Side-chain changes in a minibinder against a bacterial copper metallochaperone

The target is a copper metallochaperone, a bacterial analog of Cox17: MKKITLNLVLSLLSLVFATQINAVTHDHEGQYDMETISVDNPWVRSAPPNAPILGAFMEISNHSDGNIKLLSANTKDYKRLELHKTVFQGGMMKMIKQDFMSIPAHSKLTLKPGSWHIMMIQPKKVPREGDSVVIKLVFDNGLSKTIHAKVRKGRAMDSKKMMHHQH

The starting design is a helical minibinder of 86 residues: METIEEIKEEYREILKGYVEKVERLLEESKDPELVREMKEILRKQREYVRRYMNGEHDDPDDFWDVLEYYFDVLIFIVEELEKGLQ

Structure prediction before any mutation:
Amino acid sequence: MKKITLNLVLSLLSLVFATQINAVTHDHEGQYDMETISVDNPWVRSAPPNAPILGAFMEISNHSDGNIKLLSANTKDYKRLELHKTVFQGGMMKMIKQDFMSIPAHSKLTLKPGSWHIMMIQPKKVPREGDSVVIKLVFDNGLSKTIHAKVRKGRAMDSKKMMHHQH
Amino acid sequence: METIEEIKEEYREILKGYVEKVERLLEESKDPELVREMKEILRKQREYVRRYMNGEHDDPDDFWDVLEYYFDVLIFIVEELEKGLQ
């Protein structure tokens, strides 16, 4: 018993030493889900009743020490979802499909109108303002993240700013 | 500050440029299934815009929301058709 406990204590000492190094970050272990990836303010821009496409936006934070790539997004009742970046090129706005989105270690990526976004293509039923759309995000580290994006209007100032950039 | 009417007119010219590009790309494409899909997407959007401009809608969308969405659809179609030319 004590020899087995001694080996467990040595393993626990290594673990306790690591946790003592991180004690400040773990002093509320009962309240922490230490997420490698967190997603803030997910939303879908409301669209007309027969809209063929919608945009999804959010802030993705990488809390790990390594680069993480968002590989795909999936949701029920759409033909497909695609990762896109809107850029200004050749005097026009362009939507460039991305194979992935990189989120560097200890940083965040903002998906917003006129920039990085998830394109939601050909819904079976267009969601209405106030609805919630469930989106599954799949990352290259083997994790996935299920989010609930609120359907709401975008801001007119952002749209006007984006259009004036083209001039 | 620009007036709403000045902004509408400015955006009309930009919109016309995108529409003309979509029409050219639809003619140049050699992928009939892609063309059919993009035409269906464009048709749905044009139907909505027509209904909105005629007051034939249930929800009061802001003009800027409708305009922004129309640009998003046209930009998407251009990108899909340009990829299909490669």

The site includes a proline-rich target loop from A47 to P52 and a nonpolar strand surface containing I53, M92, M93, M95 and I121. Charged target residues, including R45, R80, E82 and K153, also lie within reach. The binder meets this surface mainly through helix 3. Every structure and binding outcome described here is a computational prediction, with nothing measured.

Each candidate is made from the running best, initially the starting design, and compared with it. Mutations always refer to the binder.

Candidate 1 combines K21L and R51K. Binder K21, in helix 1, rests against target M92 near the similarly charged target K94, while binder R51 grazes target N50. In the prediction, the pair neither helps nor hurts binding. L21 keeps the methionine contact and K51 has no lasting partner, so removing the charge at position 21 brings no evident benefit.

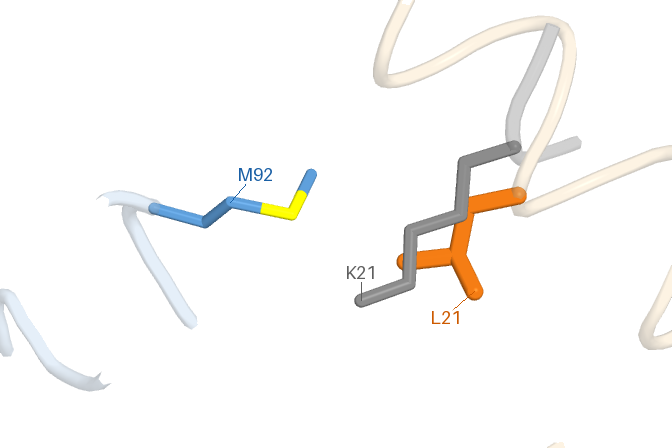
K21L beside target M92, with the old side chain gray, the new one orange and the target blue. In every panel, a dashed line is a polar contact in that particular model; the description keeps to bonds found in a majority of the models.

Candidate 2 carries I7W and D72L. Binder I7 makes no consistent contact, whereas D72, in helix 3, forms a salt bridge with target R45 and lies against target M95. The pair is predicted to be affinity-neutral. W7 only brushes target K160 and H164, as L72 does target I53, M95 and M162. The lost salt bridge appears dispensable.

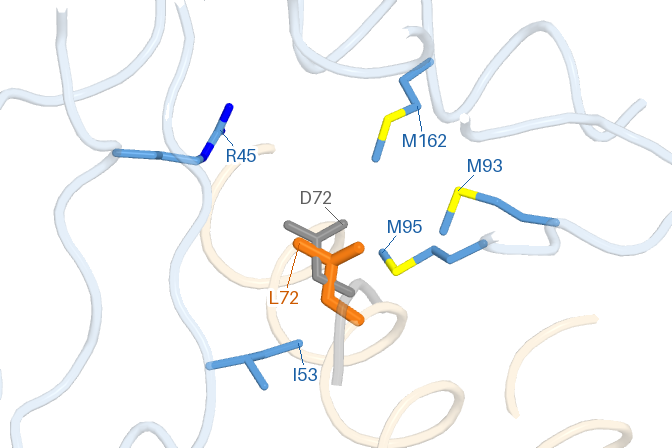
D72L with target R45, I53, M93, M95 and M162.

Candidate 3 is D61Q, at a helix 3 aspartate that pairs with target K153. According to the prediction, the binder is no better or worse at holding the target. The uncharged glutamine skims target S46, A47, P48 and K153, suggesting that this particular charge pair contributes little.

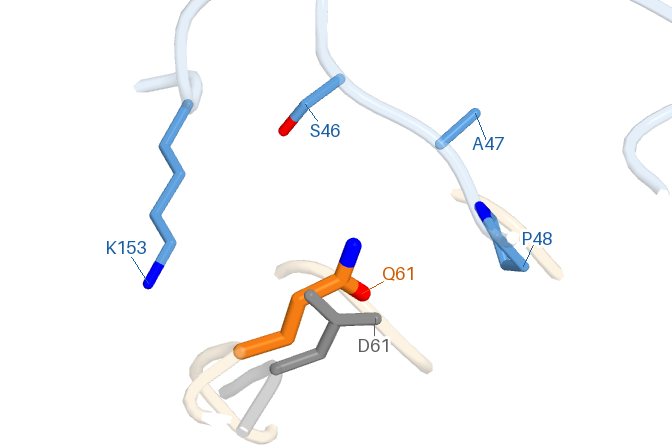
D61Q with target S46, A47, P48 and K153.

Candidate 4 makes Y18H and Y69F. Binder Y18 leans on target M92 and hydrogen-bonds to the backbone of target M93. Binder Y69 nestles among target A47, P48, A51, P52 and I53, hydrogen-bonding to the I53 backbone. Predicted affinity is maintained. H18 preserves its backbone bond, while F69 loses its own but retains most of the packing. At position 69, the ring probably matters more than the hydroxyl.

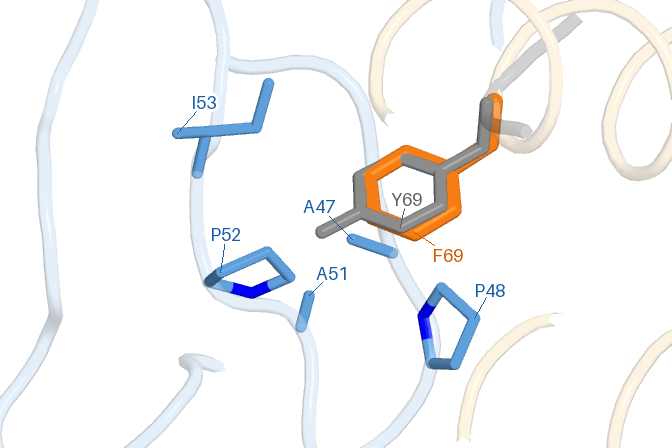
Y69F with target A47, P48, A51, P52 and I53.

Candidate 5 joins Y69R with I75V. Binder Y69 sits against the target loop, and binder I75 lies along target M93, K94 and M95. Together the mutations greatly hurt predicted binding. No reliable bound arrangement emerges, so new contacts cannot be assigned. A charged arginine plausibly suits the nonpolar loop surface poorly, but the shorter valine may share the blame.

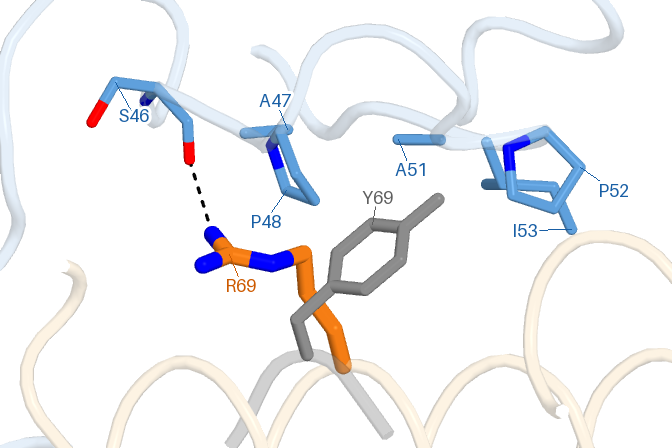
Y69R with target S46, A47, P48, A51, P52 and I53.

Candidate 6 introduces E10Q and Y48L. Binder E10 lightly touches target H164, and binder Y48, in helix 2, covers target P48 and P49. The computed effect is affinity-neutral. Q10 has no regular contact, and L48 reaches only target P48. Aromatic rings often stack well on proline, but a smaller nonpolar group seems adequate here.

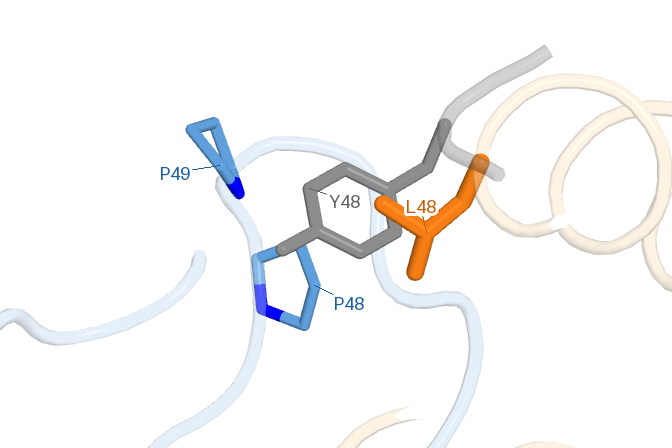
Y48L with target P48 and P49.

Candidate 7 pairs Y18A with K44V. Binder Y18 engages target M92 and M93, while binder K44 just reaches target N50, P52 and Q122. The modelled binder holds the target about as well as before. A18 loses the tyrosine's contacts, and V44 settles against target N50. Either position 18 contributes little or the valine offsets its loss.

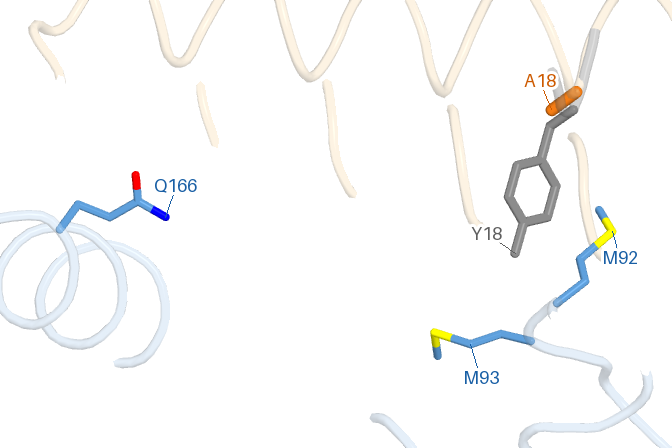
Y18A with target M92, M93 and Q166.

Candidate 8 combines I41R and Y69F. Binder I41, in helix 2, presses against target P52 and Q122, and binder Y69 contacts the same proline and its neighbors. Predicted affinity worsens sharply, and the binder cannot be placed with confidence. Because Y69F is tolerated in candidate 4, I41R is the likelier cause, although it is not tested alone. A long, charged side chain may fit badly where isoleucine meets proline.

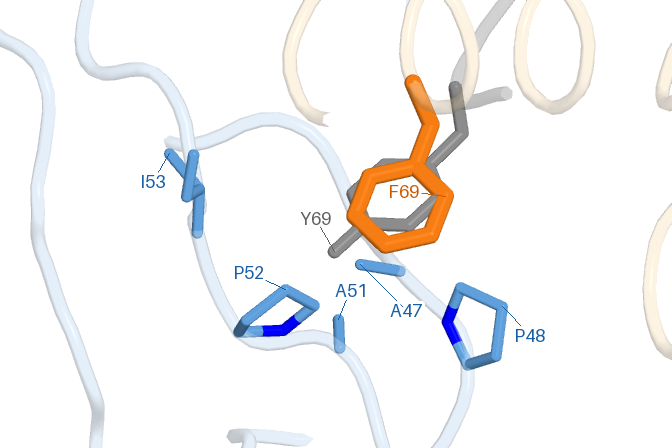
Y69F shown against target A47, P48, A51, P52 and I53.

Candidate 9, still built on the starting design, is E79K. This helix 3 glutamate rests on target M95. The mutation greatly helps predicted binding, and the candidate becomes the running best. Binder K79 keeps that contact, adds packing against target H84 and forms a salt bridge with target E82. Matching the target's acidic side chain probably outweighs the cost of approaching positively charged target R80.

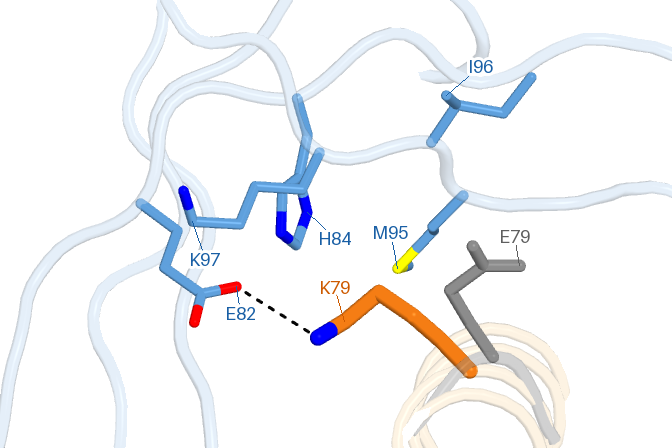
E79K with target E82, H84, M95, I96 and K97.

Candidate 10 adds W64E and F71R, both in helix 3. In the running best, binder W64 grazes target M157 and binder F71 has no persistent contact. The pair is predicted to be affinity-enhancing and is carried forward with E79K. E64 brushes target K160, and R71 lies against target M163. Elsewhere, binder Q45 gains hydrogen bonds to target N50 and packing against target P52. Replacing underused aromatics with polar residues may let the binder seat better, though neither mutation can be credited alone.

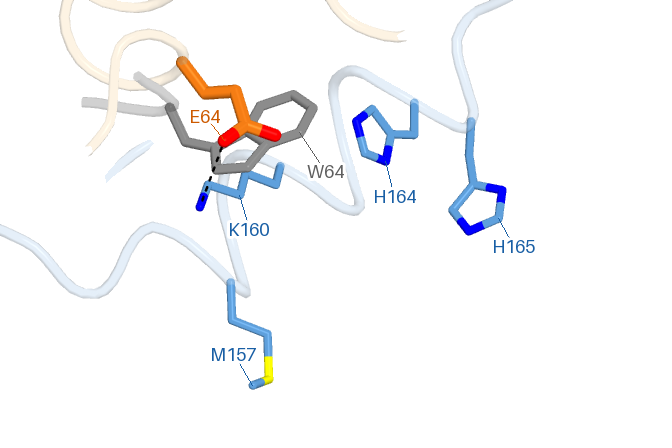
W64E with target M157, K160, H164 and H165.

Candidate 11 is D72I. In the running best, this aspartate makes only glancing contact with target I53 and M95. The prediction leaves the binder's hold essentially unchanged. I72 merely skims those residues and target R45, while binder D65 and E68 lose their salt bridges to that arginine. As with leucine earlier, a nonpolar side chain seems to find little to grip here.

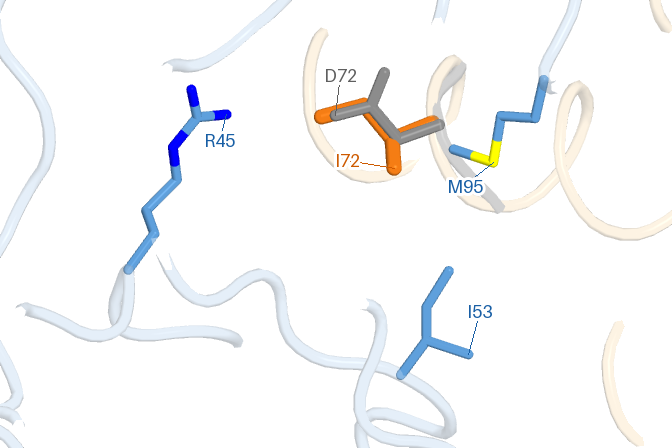
D72I with target R45, I53 and M95.

Candidate 12 is F76D, at a helix 3 phenylalanine seated on target I53 and I121. Computed affinity falls steeply. The binder shifts, and D76 retains contact with target I53 but not I121. The likely reason is that aspartate offers much less nonpolar surface, and its charge is costly to remove from water beside isoleucines.

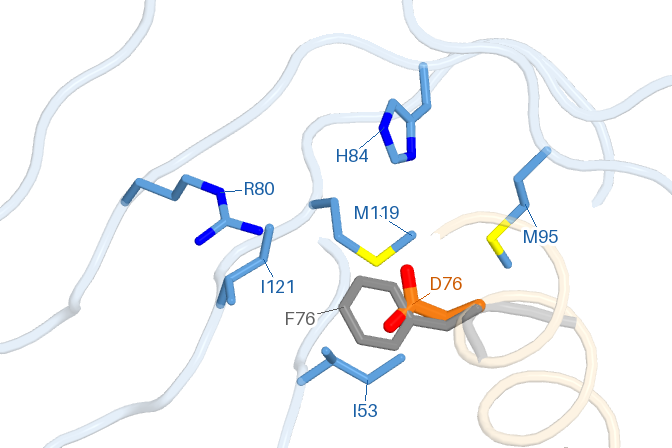
F76D with target I53, R80, H84, M95, M119 and I121.

Candidate 13 is Q45S. Binder Q45 hydrogen-bonds to the backbone and side chain of target N50 and lies against target P52. The mutation hurts predicted binding. S45 has only a faint contact with that proline, the binder moves, and binder V73 loses its packing there too. Serine is polar, but apparently too short to make glutamine's bonds.

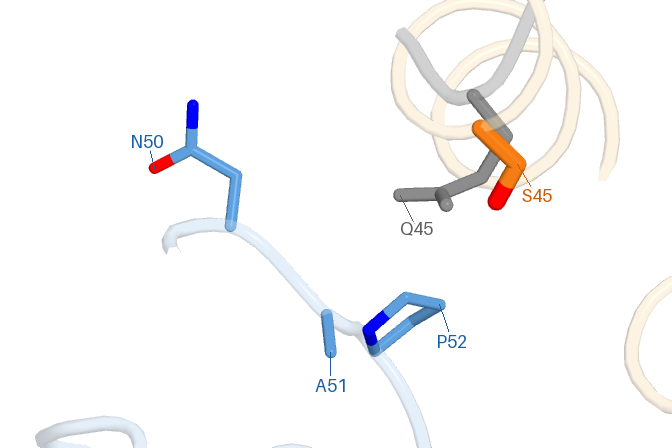
Q45S with target N50, A51 and P52.

Candidate 14 carries K44D and Y52F, both in helix 2. Binder K44 scarcely reaches target N50, and binder Y52 has no stable contact. The pair is computed to be affinity-enhancing and joins the running best. D44 hydrogen-bonds through its own backbone to target N50, while F52 remains without a partner. The new bond may help, but it does not explain a preference for aspartate, and the two effects cannot be separated.

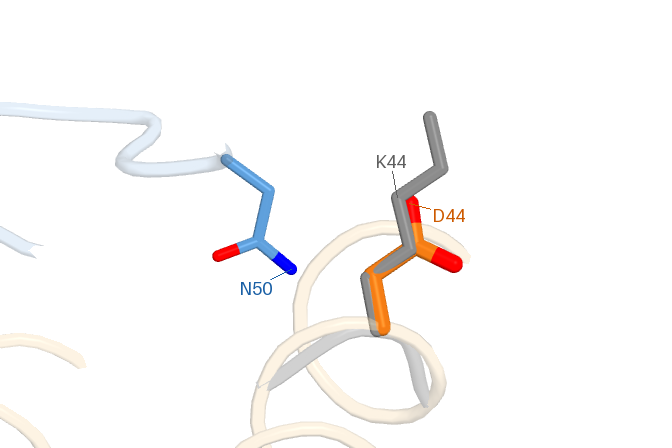
K44D with target N50.

Candidate 15 is E37N, at a helix 2 glutamate that forms a salt bridge with target K79. Expected affinity is maintained, and the running best stands. N37 makes no sustained contact, so the bridge probably adds little.

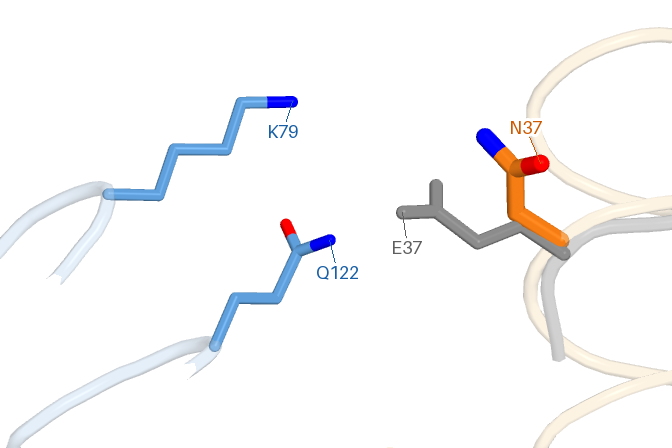
E37N with target K79 and Q122.

The overall best is candidate 14, which carries K44D, Y52F, W64E, F71R and E79K. Its interface is confidently modelled, and it is predicted to bind far better than the starting design.

Its sequence is: METIEEIKEEYREILKGYVEKVERLLEESKDPELVREMKEILRDQREYVRRFMNGEHDDPDDFEDVLEYYRDVLIFIVKELEKGLQ

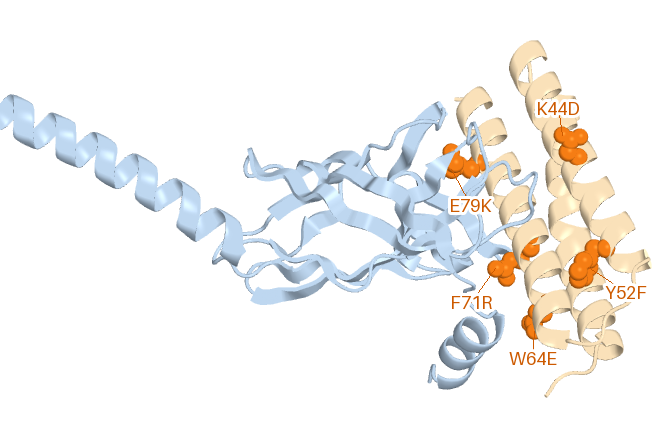
The final complex, with the target pale blue, the binder pale orange and the side chains that differ from the start as orange spheres.

The predictions favor a binder that covers the target's proline-rich loop and nearby strands with nonpolar side chains. The clearest case is binder F76 on target I53 and I121. Paired mutations also suggest keeping an aromatic ring at binder position 69 and isoleucine at 41, and possibly at 75. Among polar residues, the predictions favor lysine at binder position 79, facing target E82 and H84, and glutamine at 45, long enough to bond with target N50. Binder E64 with R71, and D44 with F52, are favored as pairs.

Binder positions 18, 21 and 48 tolerate the substitutions tried, and the salt bridges from 37, 61 and 72 each appear optional. The changes to avoid, according to the predictions, are shortening binder Q45, returning position 79 to glutamate, and placing a charge against the target's nonpolar surface, most clearly from position 76 and probably from 41 and 69.